# Shaping an antibody Fv against a Jiella RelE/ParE family toxin

The target, a type II toxin-antitoxin system RelE/ParE family toxin from Jiella: MDVVFLPRALADLGWFRRYYEQIFPDGALKARLQFEKTHQTLRDHPFAGRQAEENTREIVLGRTPFMFVYVVRNDRVEIIRVWDQRAGRSEDWP

The starting antibody Fv: VH: EVQLVQSGAEVKKPGASVKVSCKASGFDDGIALYHWVRQRPGQGLEWIGWIDLEYRGKMFDPKFQGKARITVDASISTAYLELSRLRSDDTAVYYCSRLALLYWGQGTLVTVSS VL: AVVMTQTPLSLPVTLGQPASISCKSSQSLQDGDGYNFLNWFQQRPGQSPKRLIYLASKRDSGVPDRFSGSGSGTDFTLKISRVEAEDLGVYYCWQDFSGLLTFGQGTKLEIK

In silico complex, binder last:
Amino acid sequence: MDVVFLPRALADLGWFRRYYEQIFPDGALKARLQFEKTHQTLRDHPFAGRQAEENTREIVLGRTPFMFVYVVRNDRVEIIRVWDQRAGRSEDWP
Amino acid sequence: EVQLVQSGAEVKKPGASVKVSCKASGFDDGIALYHWVRQRPGQGLEWIGWIDLEYRGKMFDPKFQGKARITVDASISTAYLELSRLRSDDTAVYYCSRLALLYWGQGTLVTVSS
Amino acid sequence: AVVMTQTPLSLPVTLGQPASISCKSSQSLQDGDGYNFLNWFQQRPGQSPKRLIYLASKRDSGVPDRFSGSGSGTDFTLKISRVEAEDLGVYYCWQDFSGLLTFGQGTKLEIK
């Protein structure tokens, strides 16, 4: 099943890229591989994440504080947010 | 060694388009973002936008939305900035940058004159 | 959008003397872990910009220790303890905390 990032999730991902590139540049590859691994897990197992409110699901990226918030559609998985469980990022993007 | 090498200077007429390239080498595979920044003559730095080379997510400053297009060809490690409907006040040096603006290309002068 | 305001816009100095540049943001640049996403850049005449300071206070490799950054939240300062001739140019603050990334107006450092 295809897994796509919706526009807000792409903006969230951009913020996490900038975060890792400044805070943990040496760990940026490991972070990218965790995102890729979790993306592949959802492709193979759309319901692997725990059920949450408003028909959403959540899946944690390995042992990181980050998660995908997503919805399973008939023909694809839609990642709607990339979320830091610690809640420490900006929300002011267009 | 880490490098960003941009395409050469361009001279364009108002209303035309331009496409500037930025070839990256030596970057860790975990680095995903390309940024574009411009500097008009005698003025400060203006951030244009970024692209994520893995998932192709993009963000633009509102004043460049619809004017700038950012793309990437991962097979040759090259990002592109395309500007449309050029005006004389688009005359500037255009820079690419990576790793939270630590590494900068040499800049590409785009001159728009009638 | 986050507005970045630098003062002064022009800073004449004498070689060997200290210099200080202020940058204020219209919104906090501090995340939940206490990191401040404020960077300082130097642009010498005819050159590409060069990052000096990231995360408000961390010097990049090869940046002389006469450069220091400080501040948090909305108020940030770049200091040069003793200005040298090679420090001529324009200094910019830049934030990468919000969804739209913004530069300050620049401060031109001029030798008297």
């Amino acid at each position: 099943m295809d897994v796509v990032f919706l526009p807000r999730a792409l903006a969230d991902l951009g913020w996490f890229r900038r975060y890792y590139e400044q805070i943990f540049p040496d760990g940026a590859l490991k972070a990218r591989l965790q995102f890729e691994k979790t993306h592949q897990t959802l492709r193979d197992h759309p319901f692997a994440g725990r059920q949450a409110e408003e028909n959403t699901r959540e899946i944690v990226l390995g042992r990181t504080p980050f998660m995908f918030v997503y919805v399973v559609r008939n023909d694809r998985v839609e990642i709607i947010r990339v979320w830091d469980q610690r809640a420490g990022r900006s929300e002011d993007w267009p | 060694e880490v490098q960003l090498v941009q395409s050469g200077a361009e001279v364009k007429k108002p209303g035309a388009s331009v496409k500037v390239s930025c070839k990256a080498s030596g970057f860790d595979d975990g680095i995903a973002l390309y940024h574009w920044v411009r500097q008009r003559p005698g003025q400060g730095l203006e951030w244009i936008g970024w692209i994520d080379l893995e998932y192709r997510g993009k963000m633009f400053d509102p004043k460049f939305q619809g004017k700038a297009r950012i793309t990437v060809d991962a097979s040759i490690s090259t990002a592109y900035l395309e500007l449309s409907r050029l005006r004389s006040d688009d005359t500037a040096v255009y820079y690419c940058s990576r790793l939270a603006l630590l590494y900068w290309g040499q800049g590409t002068l785009v001159t728009v004159s009638s | 959008a986050v507005v970045m305001t630098q003062t002064p816009l022009s800073l004449p100095v004498t070689l060997g003397q200290p210099a200080s540049i202020s940058c204020k943001s219209s919104q906090s640049l501090q995340d939940g872990d206490g990191y401040n996403f404020l960077n300082w850049f130097q642009q010498r005449p005819g050159q590409s910009p060069k990052r000096l300071i990231y995360l408000a206070s961390k010097r990049d490799s090869g940046v002389p220790d006469r450069f220091s950054g400080s501040g948090s939240g909305t108020d940030f300062t770049l200091k040069i303890s003793r200005v040298e001739a090679e420090d001529l140019g324009v200094y910019y603050c830049w934030q990468d905390f919000s969804g739209l990334l913004t530069f300050g107006q620049g401060t031109k450092l001029e030798i008297k």

The site centers on a helical stretch from Arg8 to Ile23, where Trp15 and Tyr19 lie among polar Arg17, Arg18, Glu21 and Gln22. Helical Arg32 and Glu36, strand residues Phe5 and Asp84, and loop residues Arg86 and Ala87 extend it. Target residues have no prefix, while antibody residues carry H: (heavy) or L: (light) and are numbered sequentially along each chain.

All structures and binding outcomes here are computed predictions, not laboratory measurements. Each mutant is compared with its parent, the best design so far.

## H:G57F

Q: What does a ring in place of glycine do in CDR-H2?

A: Predicted affinity is lower. H:Gly57 only grazes Leu10, whereas phenylalanine lies against Phe5, Leu10 and Leu13. But the pose shifts, and H:Ala32 loses its contacts with Arg17 and Glu21. Making room for the ring probably costs more than it returns.

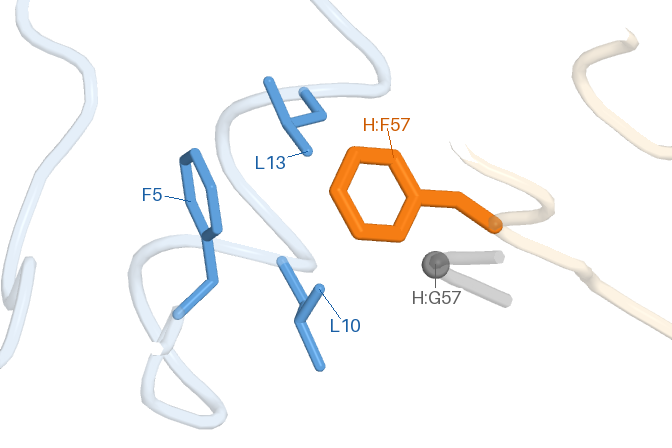
H:G57F beside Phe5, Leu10 and Leu13, with the old side chain gray, the new one orange and target residues blue. These views use one predicted model apiece and draw its polar contacts as dashes; some don't hold up in repeat predictions, and the text doesn't count them.

## H:Y55W and L:L100A

Q: How does a larger CDR-H2 ring fare alongside a smaller CDR-L3 residue?

A: This mutant ranks far lower. In the parent, H:Tyr55 rests on Phe5 and Leu13, and L:Leu100 skims Asp92. The mutant cannot be placed reliably, so crowding by tryptophan is only a guess.

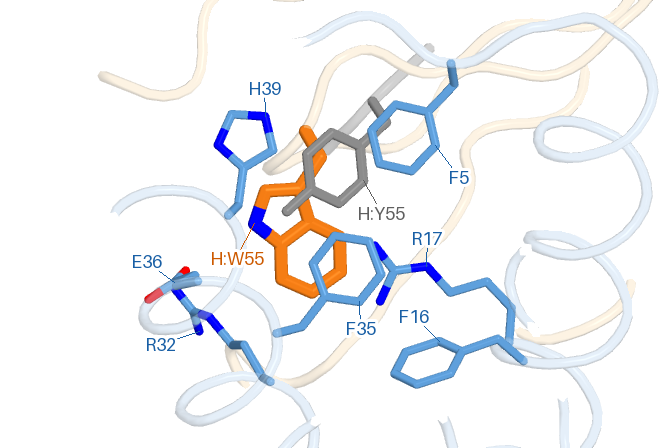
H:Y55W with target residues including Phe5, Phe35 and His39.

## H:E54P and L:G99F

Q: What follows from proline in CDR-H2 and phenylalanine in CDR-L3?

A: The pair is predicted to destabilize the complex greatly, and no dependable structure emerges. Proline cannot form the salt bridges that H:Glu54 makes to Arg17 and Arg32. Phenylalanine adds bulk where L:Gly99 brushes Ser90, Asp92 and Trp93. Either could be responsible.

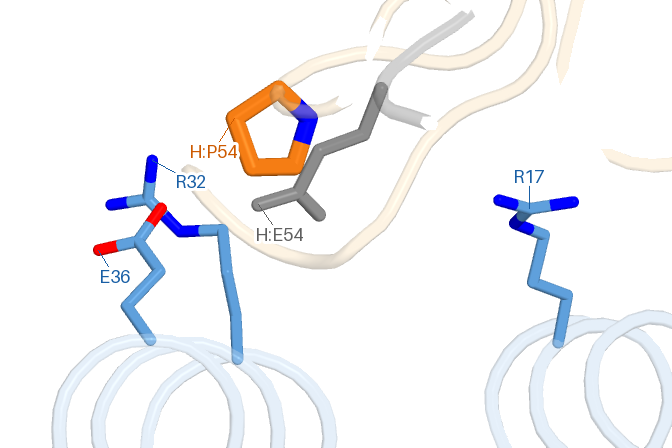
H:E54P with Arg17, Arg32 and Glu36.

## H:E54P, H:Y55Q and L:L101M

Q: What if that proline comes with a neighboring glutamine and a CDR-L3 methionine?

A: Predicted affinity is far lower. CDR-H2 gives up both an arginine-binding charge and the ring against Phe5 and Leu13, while methionine replaces a leucine resting on Arg18. The pose is uncertain, and the effects cannot be separated.

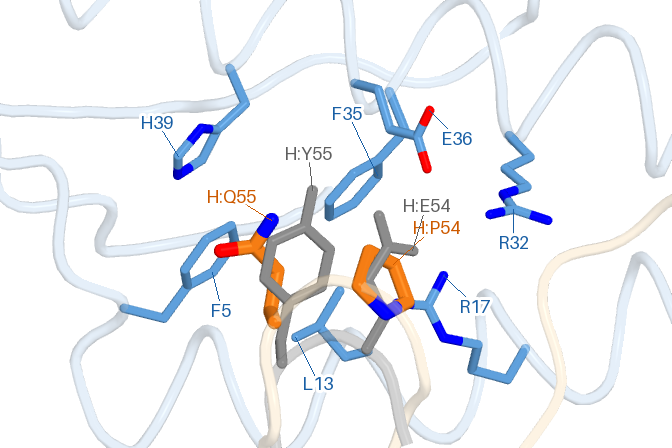
H:Y55Q and H:E54P with target residues including Phe5, Leu13, Arg17 and Arg32.

## L:F37W

Q: What happens when a CDR-L1 phenylalanine grows into tryptophan?

A: Predicted affinity is far higher, and this mutant becomes the parent. L:Phe37 contacts Tyr19 and Ile23. Tryptophan keeps both and also reaches Trp15, Arg18 and Gln22. Its broad indole spans successive helical turns, probably burying surface that a single ring leaves exposed.

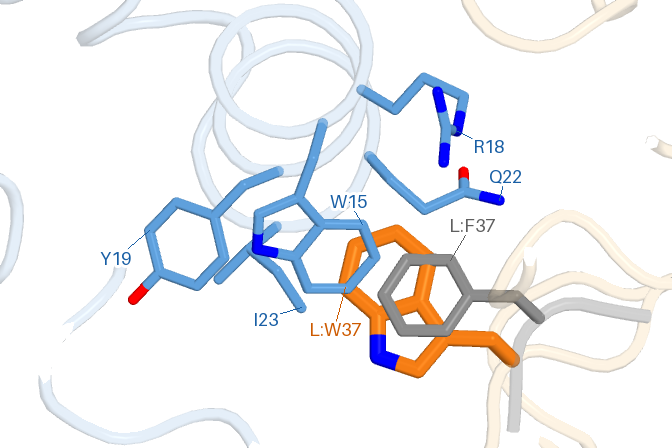
L:F37W with Trp15, Arg18, Tyr19, Gln22 and Ile23.

## H:R56G, L:W37F and L:S98T

Q: How does restoring phenylalanine combine with glycine in CDR-H2 and threonine in CDR-L3?

A: The combination ranks far lower and yields no trustworthy pose. H:Arg56 has no persistent target contact, while L:Ser98 makes a backbone hydrogen bond with Arg18. Losing tryptophan's coverage probably hurts, but need not be the only cause.

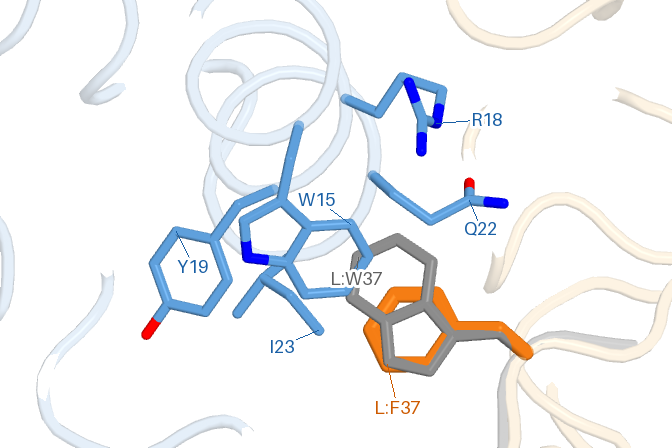
L:W37F laid onto the parent's pose, with Trp15, Arg18, Tyr19, Gln22 and Ile23.

## L:S98T

Q: What does the threonine do alone?

A: It is predicted to destabilize the complex greatly. The backbone hydrogen bond with Arg18 disappears, leaving glancing contact with Arg18, Trp93 and Pro94, and L:Asp33 stops packing against Arg86. Threonine's branch may disturb the shape of CDR-L3.

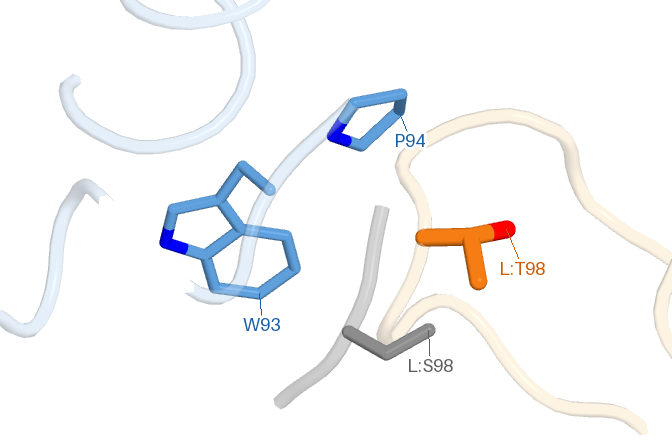
L:S98T with Trp93 and Pro94.

## L:G32V and L:L101Q

Q: What comes of valine in CDR-L1 together with glutamine in CDR-L3?

A: The mutant ranks higher and becomes the parent. L:Gly32 hardly reaches Arg86, but valine settles against Arg86 and Ala87. Glutamine touches Arg18 less than leucine does, and L:Ser98 loses its hydrogen bond there. The new loop packing plausibly outweighs the losses, although neither mutation is tested alone.

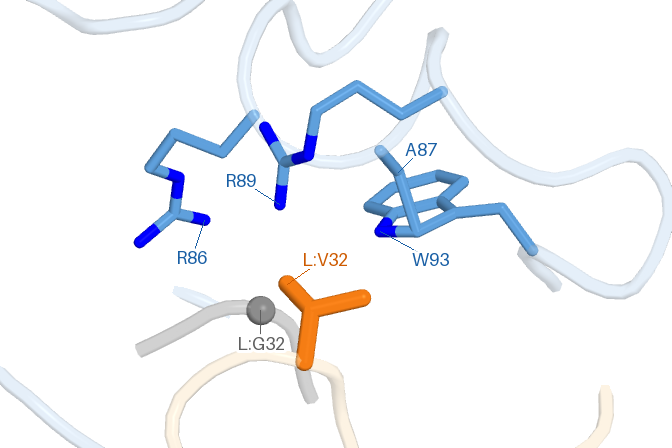
L:G32V with Arg86, Ala87, Arg89 and Trp93.

## H:D28M and L:D33N

Q: What is the effect of removing an acid from both CDR-H1 and CDR-L1?

A: Predicted affinity is lower. Methionine trades a faint contact with Leu29 for packing against Pro25. Asparagine resembles aspartate in shape but lacks its charge, so the salt bridge from L:Asp33 to Arg86 vanishes, which may contribute to the decline.

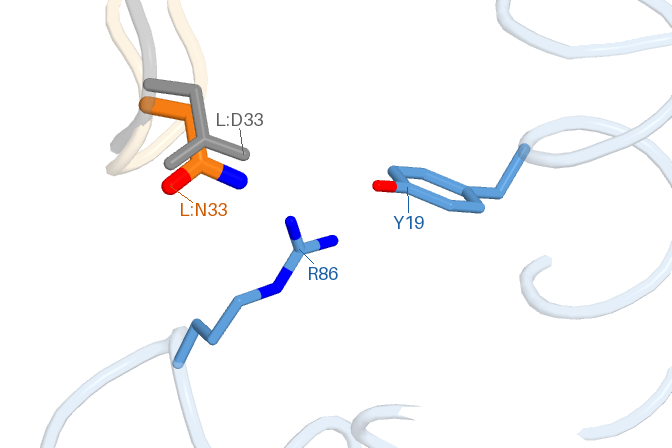
L:D33N with Tyr19 and Arg86.

## L:D31Y

Q: How does tyrosine compare with aspartate at this CDR-L1 position?

A: The two rank about the same, so the parent stays. Aspartate only brushes Trp15 and Ile23. Tyrosine nestles against Trp15, Tyr19 and Asp84, hydrogen bonding to Trp15 and Asp84. However, L:Asp33 loses its salt bridge to Arg86, perhaps cancelling the gain.

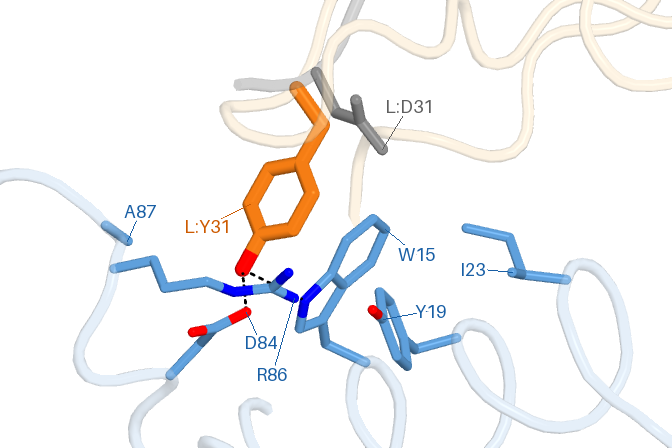
L:D31Y with target residues including Trp15, Tyr19, Asp84 and Arg86.

## H:I31V, L:D31N and L:L55S

Q: What about shorter side chains in CDR-H1 and CDR-L2, plus an amide in CDR-L1?

A: Together they rank far lower. Asparagine gains contact with Trp15, but valine largely loses isoleucine's contact with Glu21, and serine scarcely reaches Gln22 and Ile23, which leucine covers. Thinner packing at this end of the helix is a likely cause.

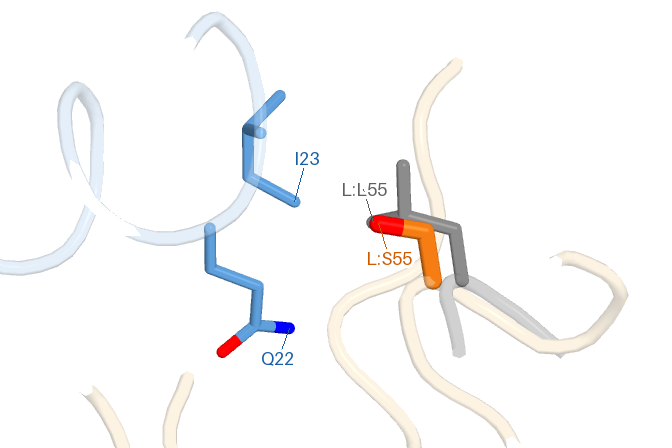
L:L55S with Gln22 and Ile23.

## H:A100S

Q: What does adding a hydroxyl to CDR-H3 do?

A: Predicted affinity is essentially unchanged, and the parent is kept. Serine preserves alanine's contact with Gln22 and adds backbone and side-chain hydrogen bonds to Glu21. Meanwhile H:Ala32 and H:Leu33 lose theirs, so Glu21 appears simply to change partners.

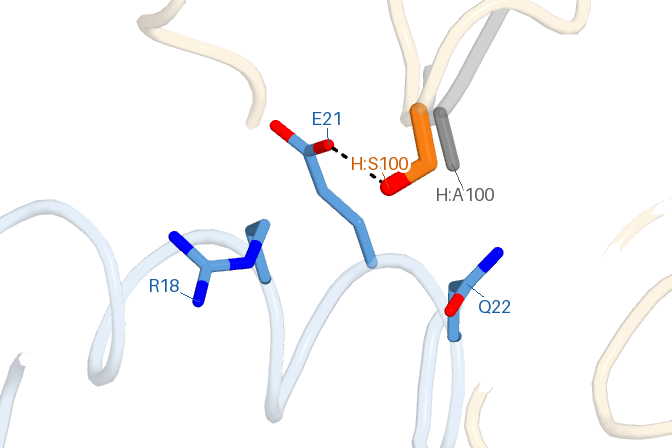
H:A100S with Arg18, Glu21 and Gln22.

## H:A32Y, L:D33W and L:Y54N

Q: How do new rings in CDR-H1 and CDR-L1 fare with a framework asparagine?

A: They are predicted to destabilize the complex severely. H:Tyr32 keeps alanine's contacts and adds Arg32, but that arginine loses its bonds to H:Asp29 and H:Glu54. L:Trp33 replaces the Arg86 salt bridge with packing. L:Asn54 hydrogen bonds to Gln22, which tyrosine only grazes. The new contacts seem poor compensation for the lost charge pairs.

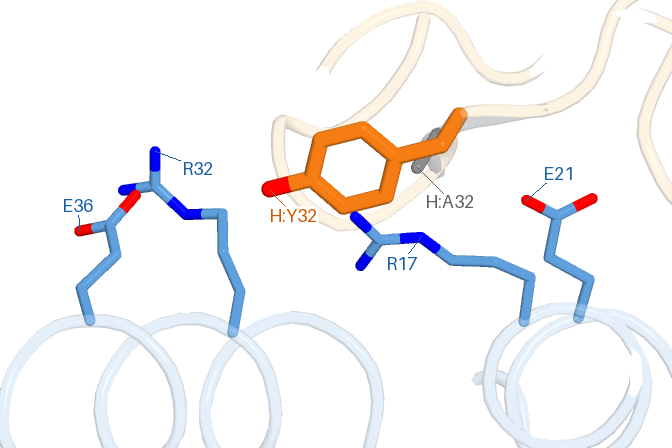
H:A32Y with Arg17, Glu21, Arg32 and Glu36.

## H:L33W, H:L53T and H:E54Q

Q: What if CDR-H1 takes a tryptophan and CDR-H2 takes neutral polar residues?

A: Predicted affinity is far lower. Tryptophan extends leucine's reach from Arg17 and Glu21 to Phe16 and Tyr20, but neighboring H:Ala32 loses its hold. H:Gln54 stays against Arg32 without glutamate's salt bridges, and H:53 makes little contact either way. Lost charge and a rearranged CDR-H1 may both matter.

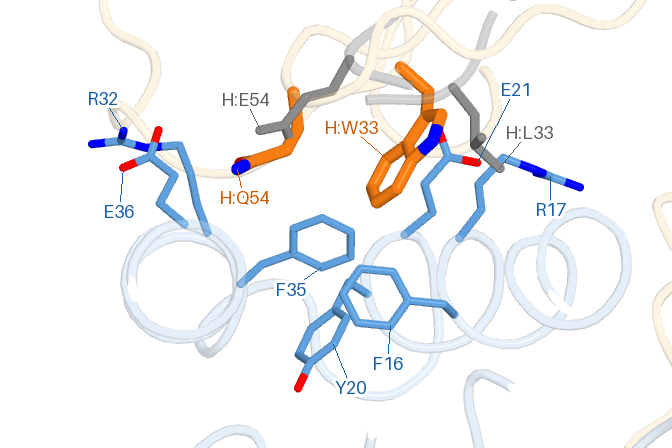
H:L33W and H:E54Q with target residues including Phe16, Arg17, Tyr20, Glu21 and Arg32.

## L:W37Y, L:L55I and L:S98D

Q: What results from tyrosine, isoleucine and aspartate across the light-chain CDRs?

A: The mutant ranks far lower. Of tryptophan's partners, tyrosine retains only Arg18 and Ile23. Isoleucine keeps Ile23 but releases Gln22, and aspartate loses serine's slight touch on Arg18. Reduced coverage of the helix is the likely explanation.

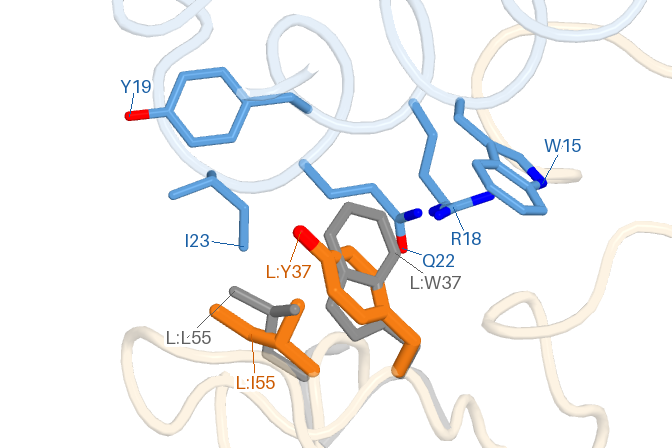
L:W37Y and L:L55I with Trp15, Arg18, Tyr19, Gln22 and Ile23.

## H:G57F and H:A100S

Q: How do the CDR-H2 phenylalanine and CDR-H3 serine behave together?

A: Predicted affinity is much lower. Serine hydrogen bonds to Glu21 and Gln22, and phenylalanine again reaches Phe5, Leu10 and Leu13. As in the earlier H:G57F mutant, H:Ala32 loses Arg17 and Glu21. Since serine alone is neutral, the ring is the probable liability.

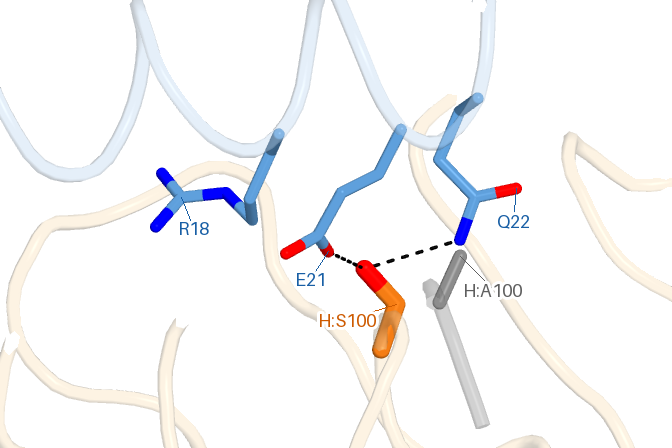
H:A100S with Arg18, Glu21 and Gln22.

## H:A100S, L:D31Y and L:G99D

Q: What happens when that serine and the CDR-L1 tyrosine join an aspartate in CDR-L3?

A: The combination is predicted to stabilize the complex and becomes the parent. Serine again bonds to Glu21, and tyrosine to Trp15 and Asp84. Where L:Gly99 merely skims Arg18, aspartate forms a salt bridge with Arg8, and L:Ser98 regains its hydrogen bond with Arg18. The other mutations are neutral separately, which points to the aspartate, though it may depend on them.

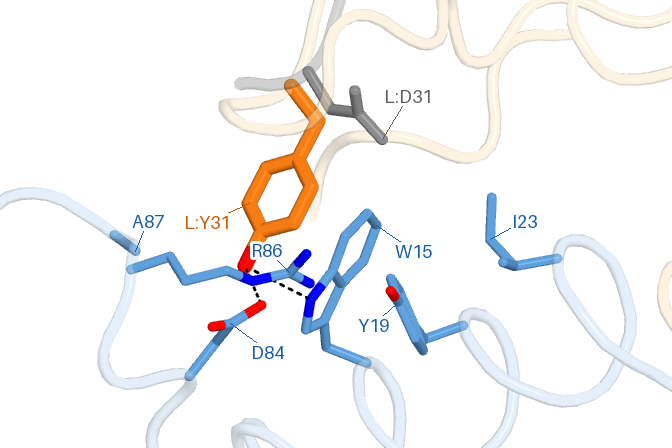
L:D31Y with target residues including Trp15, Tyr19 and Asp84.

## H:D29K

Q: What does reversing a charge in CDR-H1 do?

A: The mutant ranks about level with the parent and is not carried forward. Lysine keeps the backbone hydrogen bond with Arg32 and also leans against it. Elsewhere, H:Tyr55 gains hydrogen bonds to Glu36 and His39 while some packing is lost. A bond made through the backbone may explain the tolerance.

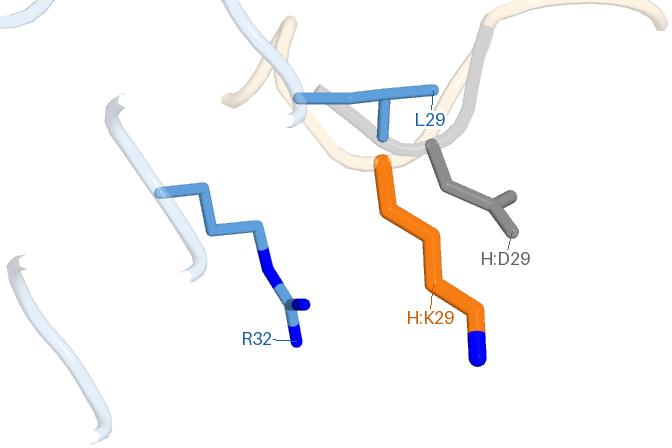
H:D29K with Leu29 and Arg32.

## The resulting design

The best design carries H:A100S, L:D31Y, L:G32V, L:F37W, L:G99D and L:L101Q. It ranks far higher than the starting Fv, and its interface is confidently predicted.

Its sequence: VH: EVQLVQSGAEVKKPGASVKVSCKASGFDDGIALYHWVRQRPGQGLEWIGWIDLEYRGKMFDPKFQGKARITVDASISTAYLELSRLRSDDTAVYYCSRLSLLYWGQGTLVTVSS VL: AVVMTQTPLSLPVTLGQPASISCKSSQSLQYVDGYNWLNWFQQRPGQSPKRLIYLASKRDSGVPDRFSGSGSGTDFTLKISRVEAEDLGVYYCWQDFSDLQTFGQGTKLEIK

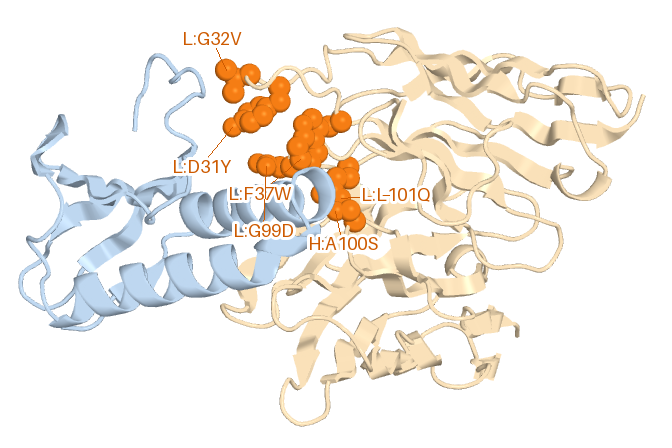
The whole final complex, with the target pale blue, the binder pale orange and side chains that differ from the start as orange spheres.

## What this target wants from a binder

The predictions favor broad coverage of the helix from Trp15 to Ile23. Tryptophan at L:37 is the clearest single gain, with leucine at L:55 covering Gln22 and Ile23, and L:Asn39 and L:Asp96 hydrogen bonding to Gln22. On the heavy side, tyrosine at H:55 covers Phe5, Leu13, Phe35 and His39.

They also favor acids facing the arginines: H:Asp52 at Arg17, H:Glu54 at Arg17 and Arg32, and L:Asp99 at Arg8. That last acid is supported only in combination, as are valine at L:32 against the Arg86 loop, glutamine at L:101, and the hydrogen-bonding L:Tyr31 and H:Ser100.

The predictions disfavor phenylalanine at H:57 and threonine at L:98. Combined mutants also caution against neutralizing H:54, shrinking L:37 or L:55, and putting large rings at H:32 or H:33. New contacts often displace existing ones, so judge each mutation across the whole interface.